# Varying a minibinder against a polyketide cyclase family protein

Our target is a protein of the polyketide cyclase / dehydrase and lipid transport family. The site we are looking at is a largely nonpolar stretch of helix together with its neighboring loops.

Here is the target sequence: MLRHLEVGRVMPGAPERAWRLLTDTRTWPDWGPTIRGVEVAEPRIGPDTTGRVRTLAGVALPFRVTDFAEGVRWRWRVAGVPATGHRVEAHPEGCRVVFEVPVLAAAYTVVCRVALHRIEQWLADGA

And here is the starting minibinder, 83 residues long: SEEKLKVRKALDEKAAEKVLKYGSDDPEAIEKSSEFLIFLSIAIMKLSYETLKKVLEKIEKIESKEDIFKLRDELVEIVKKLQ

Every structure and binding effect I describe comes from a computer prediction, with nothing measured in a laboratory. Each round mutates the best binder so far, which I call the parent sequence.

## Round 1: Serine for Asp12, aspartate for Glu35

We begin with serine in place of Asp12 and aspartate in place of Glu35. Asp12, in the binder's first helix, hydrogen-bonds to the backbone of target Ala106 and Ala107. Glu35, in its second, bonds to target Thr55 and the adjoining backbone.

In this model, the pair leaves the binder about as good at binding as before, so the parent sequence stays. Ser12 bonds to the backbone of target Leu104, while Asp35 still reaches target Thr55 and Ala57, which may be enough to compensate.

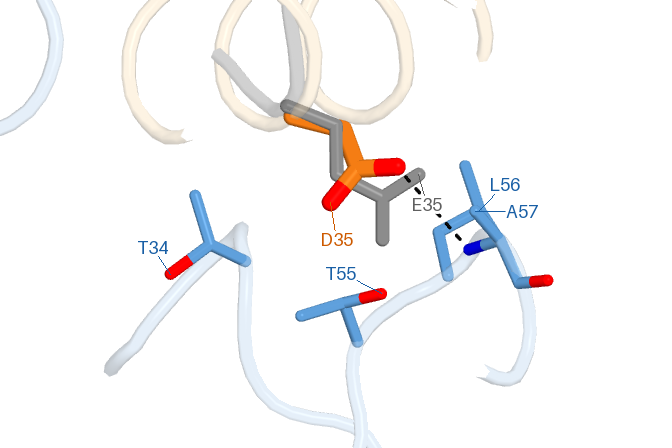
Aspartate (orange) in place of Glu35 (gray), with target Thr55, Leu56 and Ala57 (blue). Each close-up shows one of several predicted models, with close polar atoms joined by dashes; the text follows the consensus of the predictions, so the two can differ.

## Round 2: Phenylalanine for Lys9, methionine for Phe39

Next come phenylalanine in place of Lys9, which has no steady target contact, and methionine in place of Phe39, which rests against target Thr55, Val59 and Leu61.

Taken together, these mutations appear to favor predicted binding, and both are carried forward. Phe9 meets target Val103 and Leu104, while Met39 keeps Thr55 and Val59. Covering more nonpolar surface may help, though we cannot divide the credit.

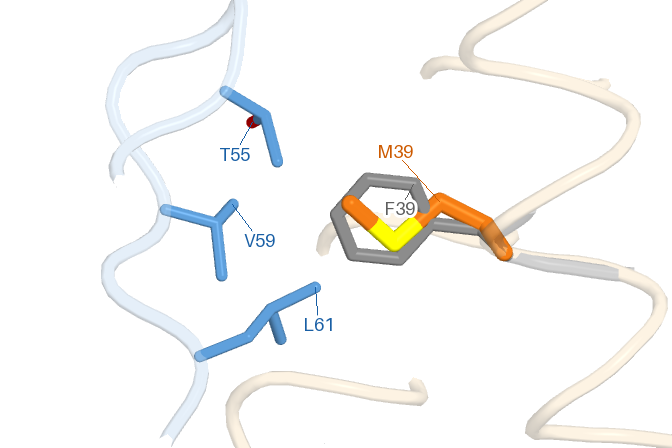
Methionine in place of Phe39, with target Thr55, Val59 and Leu61.

## Round 3: Alanine for Ser34, threonine for Ser41

In the second helix, we have alanine in place of Ser34, which touches target Pro33 and Val111, and threonine in place of Ser41, which grazes target Val81 and Ala105.

For this pair, predicted binding is lower, and we keep neither. Ala34 loses target Pro33, and Thr41 remains marginal. Perhaps the serine hydroxyl at position 34 helps fill that spot.

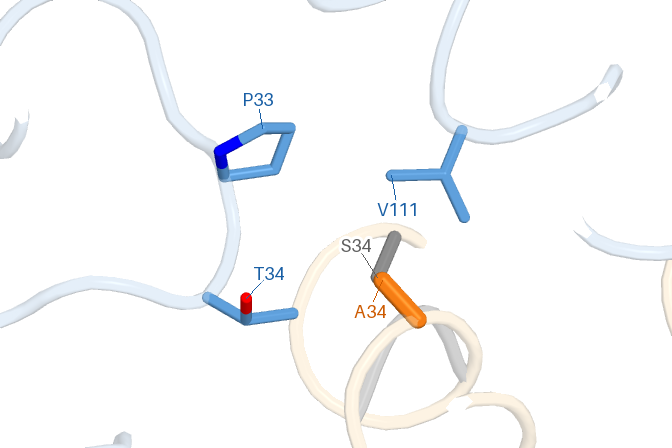
Alanine in place of Ser34, with target Pro33, Thr34 and Val111.

## Round 4: Phenylalanine for Leu20, aspartate for Glu35

Now consider phenylalanine in place of Leu20, which leans from the first helix onto target Val110, with aspartate in place of Glu35, the partner of target Thr55.

The prediction has the binder far less sticky toward the target, so the parent sequence stands. Phe20 finds no steady contact, and Asp35 touches target Leu56 without its hydrogen bonds. Since round 1 tolerates aspartate, the ring is a suspect, but the backgrounds differ.

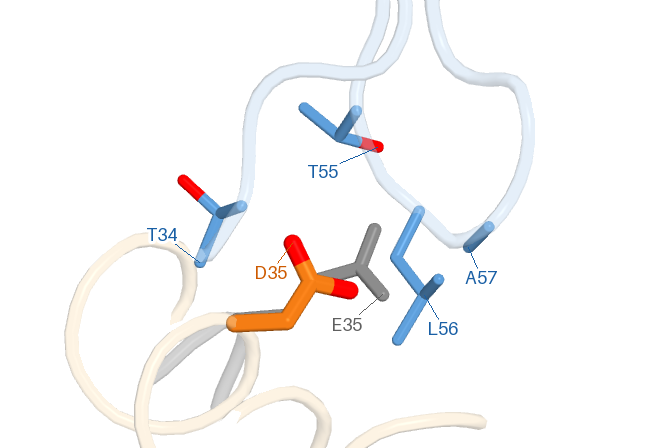
Aspartate in place of Glu35, beside target Thr34, Thr55, Leu56 and Ala57.

## Round 5: Glycine for Leu5, leucine for Glu31

Here we have glycine in place of Leu5, which contacts target Leu104, and leucine in place of Glu31, which touches target Pro33 and forms a salt bridge with target Arg118.

In this model, the binder ends up much worse at binding, and both mutations are dropped. Gly5 loses its contact, and Leu31 meets target Pro33 and Leu56 but cannot pair with arginine. The lost charge and glycine's poor helix propensity could both matter.

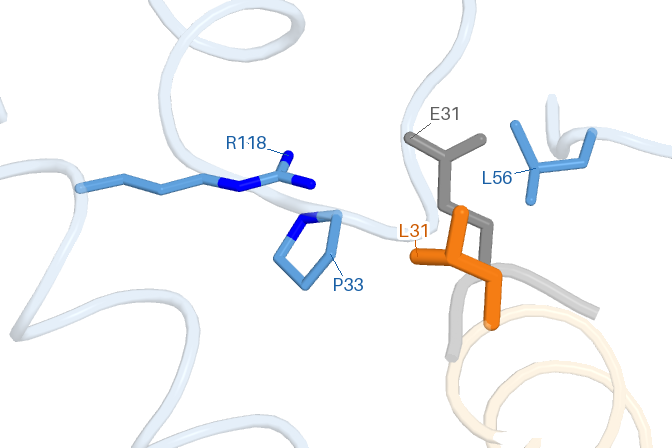
Leucine in place of Glu31, with target Pro33, Leu56 and Arg118.

## Round 6: Tyrosine for Glu31, arginine for Lys32

This round puts tyrosine in place of Glu31, the partner of target Arg118, and arginine in place of Lys32, which only brushes target Leu56.

Together, they are predicted to disfavor binding strongly, so neither stays. Tyr31 lies against target Pro33 and Leu56, and Arg32 holds no steady contact. The salt bridge goes, and binder Leu5, Leu20 and Ile30 lose their contacts, suggesting a wider loosening.

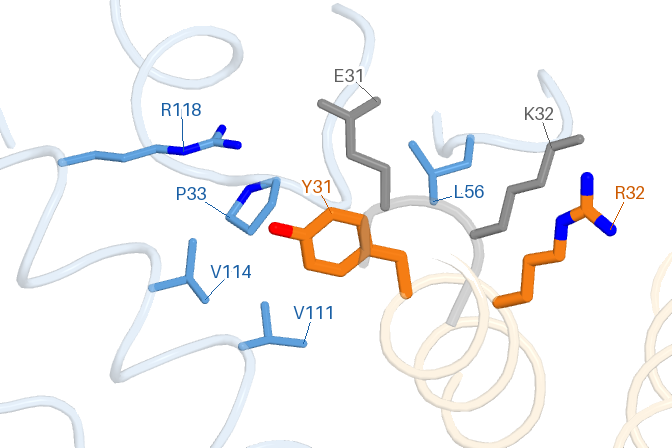
Tyrosine in place of Glu31 and arginine in place of Lys32, with target Pro33, Leu56 and Arg118.

## Round 7: Tryptophan for Phe9, valine for Gln83

Take tryptophan in place of Phe9, which covers target Val103 and Leu104, and valine in place of Gln83, the binder's terminal residue, which skims the target loops around Leu61 and Ala79.

For these mutations, computed binding is lower, and the parent sequence remains. Val83 gains target Leu61, but Trp9 keeps only target Leu104. The larger ring may fit less well.

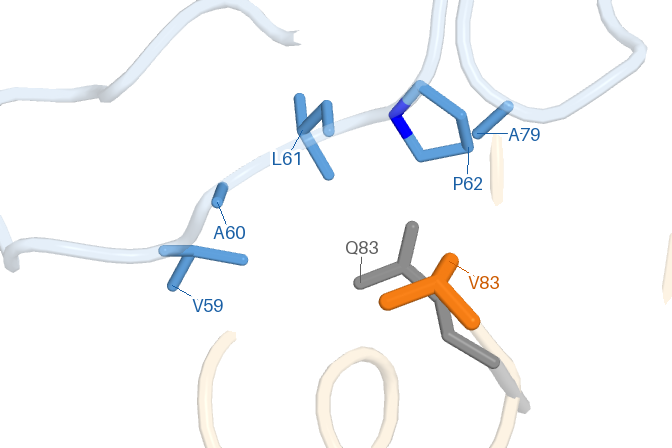
Valine in place of Gln83, with target Leu61, Pro62 and Ala79.

## Round 8: Glutamate for Leu20, leucine for Val76

Next is glutamate in place of Leu20, beside target Val110, with leucine in place of Val76, which reaches from the fourth helix to target Ala57 and Val59.

These render the modelled binder far less sticky, and we discard them. Leu76 keeps both contacts, but Glu20 loses target Val110, and binder Phe9 and Glu35 lose some packing. A charge probably suits that nonpolar patch poorly.

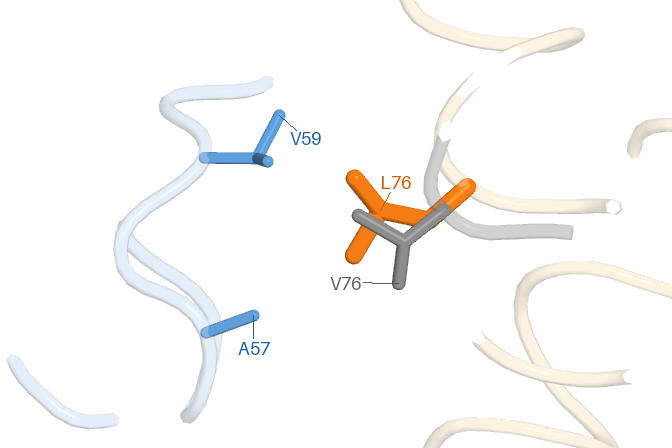
Leucine in place of Val76, with target Ala57 and Val59.

## Round 9: Alanine for Glu35, tyrosine for Ile42

Now we have alanine in place of Glu35, which bonds to target Thr55 and Ala57, and tyrosine in place of Ile42, which sits against target Leu61 and Ala79.

In this model, the pair leaves the binder far worse at binding, and it is set aside. No reliable bound arrangement emerges, so contacts cannot explain the result. Lost hydrogen bonds and crowding by tyrosine are both plausible.

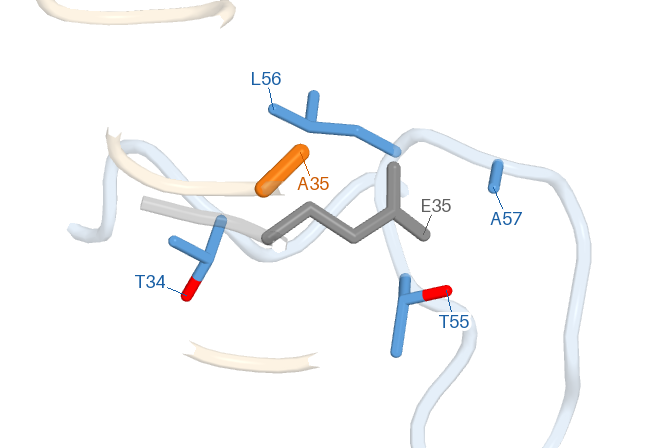
Alanine in place of Glu35, with target Thr55, Leu56 and Ala57.

## Round 10: Isoleucine for Glu35, tryptophan for Val76

Both mutations here face one target loop: isoleucine in place of Glu35, bonded to target Thr55, and tryptophan in place of Val76, against target Ala57 and Val59.

Taken as a pair, they strongly disfavor predicted binding, and neither is kept. Ile35 touches target Thr34, Thr55 and Leu56, Trp76 meets target Val59 and Leu61, and binder Glu31 switches from target Arg118 to Arg36. Added packing may not repay the missing hydrogen bonds.

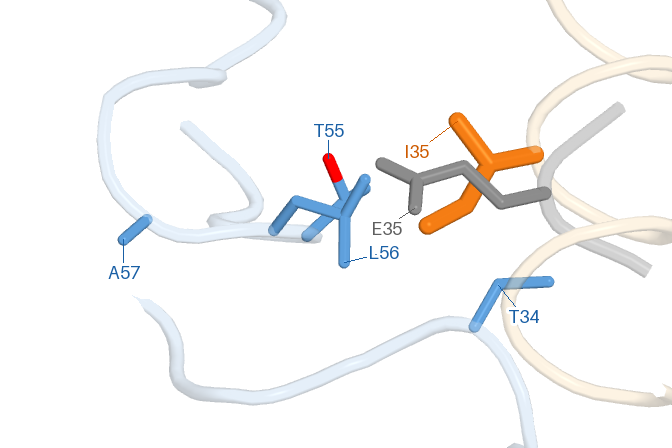
Isoleucine in place of Glu35, with target Thr34, Thr55 and Leu56.

## Round 11: Serine for Lys32, leucine for Ile42

Consider serine in place of Lys32, at the edge of target Leu56, and leucine in place of Ile42, against target Leu61 and Ala79.

For this combination, predicted binding is much lower, so the parent sequence holds. Ser32 has no steady contact, Leu42 adds target Val81, and binder Ser34 loses target Pro33. These modest shifts do not explain so large a drop.

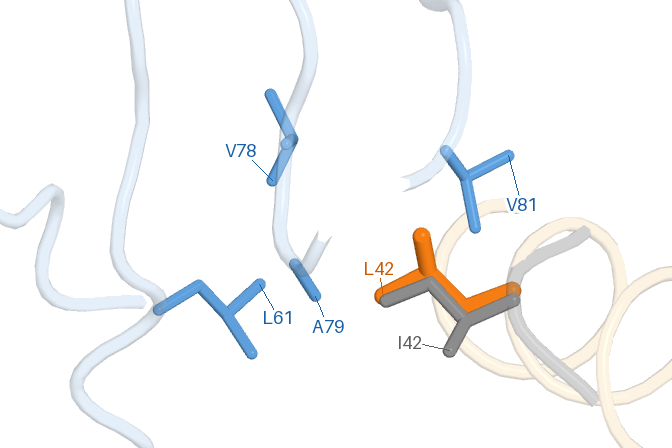
Leucine in place of Ile42, with target Leu61, Ala79 and Val81.

## Round 12: Methionine for Asp12, lysine for Ser34

We turn to methionine in place of Asp12, which bonds to the backbone of target Ala106 and Ala107, and lysine in place of Ser34, tucked against target Pro33 and Val111.

The computed binder is far less sticky, and we keep neither mutation. Its placement is too uncertain to read contacts from. Methionine presumably forfeits the hydrogen bonds, and lysine may be too long.

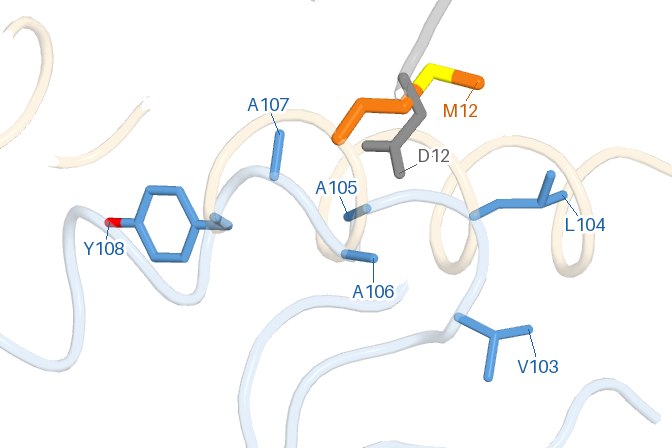
Methionine in place of Asp12, laid onto the parent sequence's pose, with target Leu104, Ala106 and Ala107.

## Round 13: Tryptophan for Glu31, isoleucine for Leu37

Here come tryptophan in place of Glu31, paired with target Arg118, and isoleucine in place of Leu37, which contacts target Ala107 and Val111.

In this model, the binder is left much worse at binding, so both go. Binder Trp31 spreads over target Pro33, Thr34, Leu56 and Arg118, and Ile37 adds target Tyr108. The extra contact seemingly cannot replace the salt bridge.

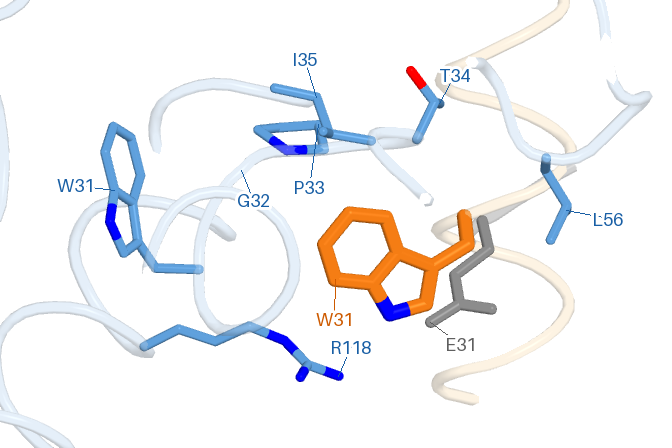
Tryptophan in place of Glu31, with target Pro33, Thr34, Leu56 and Arg118.

## Round 14: Serine for Asp12, isoleucine for Gln83

Now take serine in place of Asp12, bonded to target Ala106 and Ala107, with isoleucine in place of Gln83, which hardly engages the nearby target loops.

Together, these are predicted to favor binding, and both join the parent sequence. Ser12 bonds to the backbone of target Leu104, while Ile83 settles against target Leu61, Pro62 and Ala79. That packing, broader than valine's in round 7, is a plausible reason, though it is not tested alone.

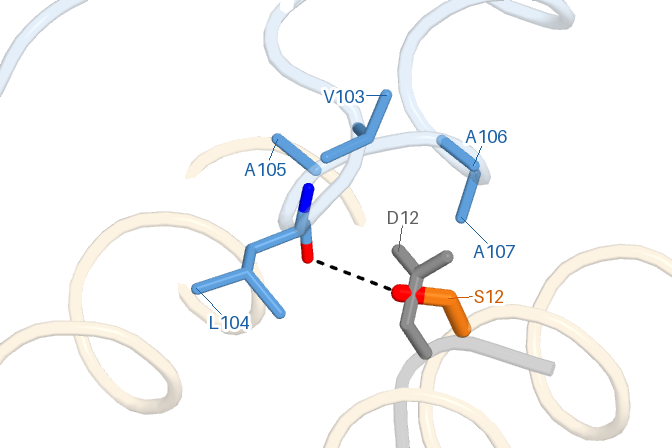
Serine in place of Asp12, with target Leu104, Ala106 and Ala107.

## Round 15: Isoleucine for Glu31, aspartate for Glu35

Next we have isoleucine in place of Glu31, now bonded to target Thr34 as well as Arg118, and aspartate in place of Glu35, bonded to target Thr55 and Ala57.

For these two, expected binding is far lower, and the parent sequence is unchanged. Ile31 touches target Pro33, Leu56 and Arg118 without a salt bridge, and Asp35 retains only target Ala57. Weakening two polar anchors probably accounts for it.

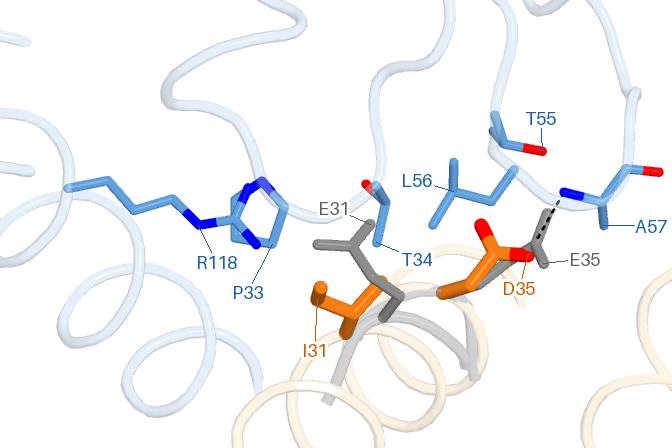
Isoleucine in place of Glu31 and aspartate in place of Glu35, with target Thr55, Ala57 and Arg118.

## Round 16: Asparagine for Ser12, leucine for Ile38

Consider asparagine in place of Ser12, which bonds to target Leu104, and leucine in place of Ile38, which contacts target Tyr108.

The pair renders the modelled binder stickier, and we keep both. Asn12 bonds to the backbone of target Leu104, Ala106 and Ala107, while Leu38 adds target Thr34 and Leu61. An amide both donates and accepts hydrogen bonds, which may let it combine the roles of serine and aspartate, though either mutation could drive the gain.

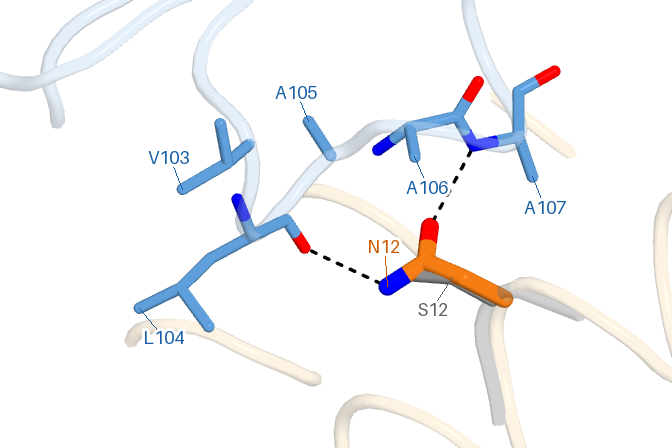
Asparagine in place of Ser12, with target Leu104, Ala106 and Ala107.

## Phe9, Asn12, Leu38, Met39 and Ile83 together

The best design overall comes from round 16 and carries these five mutations. It is predicted to bind far better than the start, with a confidently modelled interface.

Here is its sequence: SEEKLKVRFALNEKAAEKVLKYGSDDPEAIEKSSEFLLMLSIAIMKLSYETLKKVLEKIEKIESKEDIFKLRDELVEIVKKLI

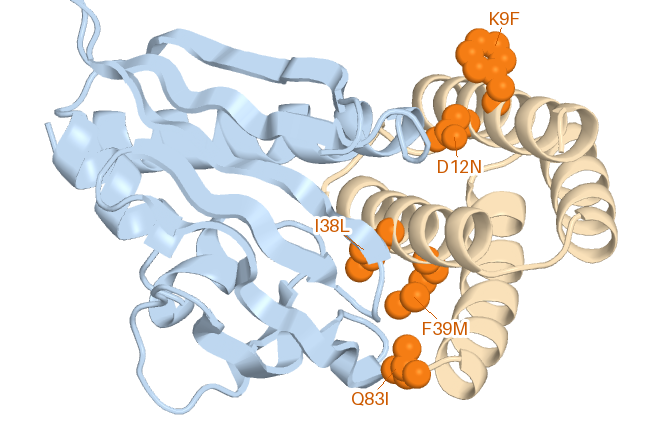
The whole final complex, with the target pale blue, the binder pale orange and side chains that differ from the start as orange spheres.

So what does this target want? The predictions favor three polar anchors on the binder: asparagine at 12 for the backbone where the target helix begins, glutamate at 31 for target Arg118, and glutamate at 35 for the target's Thr55 loop.

Around them, they favor medium-sized nonpolar side chains. Binder Leu20, Ile30, Leu37 and Leu38 meet the target helix, while binder Met39, Ile42, Met45, Val76 and Ile83 meet its loops. Binder position 34 does best with serine. Phe9 arrives in a favorable pair but has no steady contact in the final complex, so its role is uncertain.

Because mutations come in pairs, single-position lessons are inferences. Still, the predictions argue against removing either glutamate, putting a charge or a ring at 20, or replacing Ile42, and against trading a well-placed polar interaction for bulk.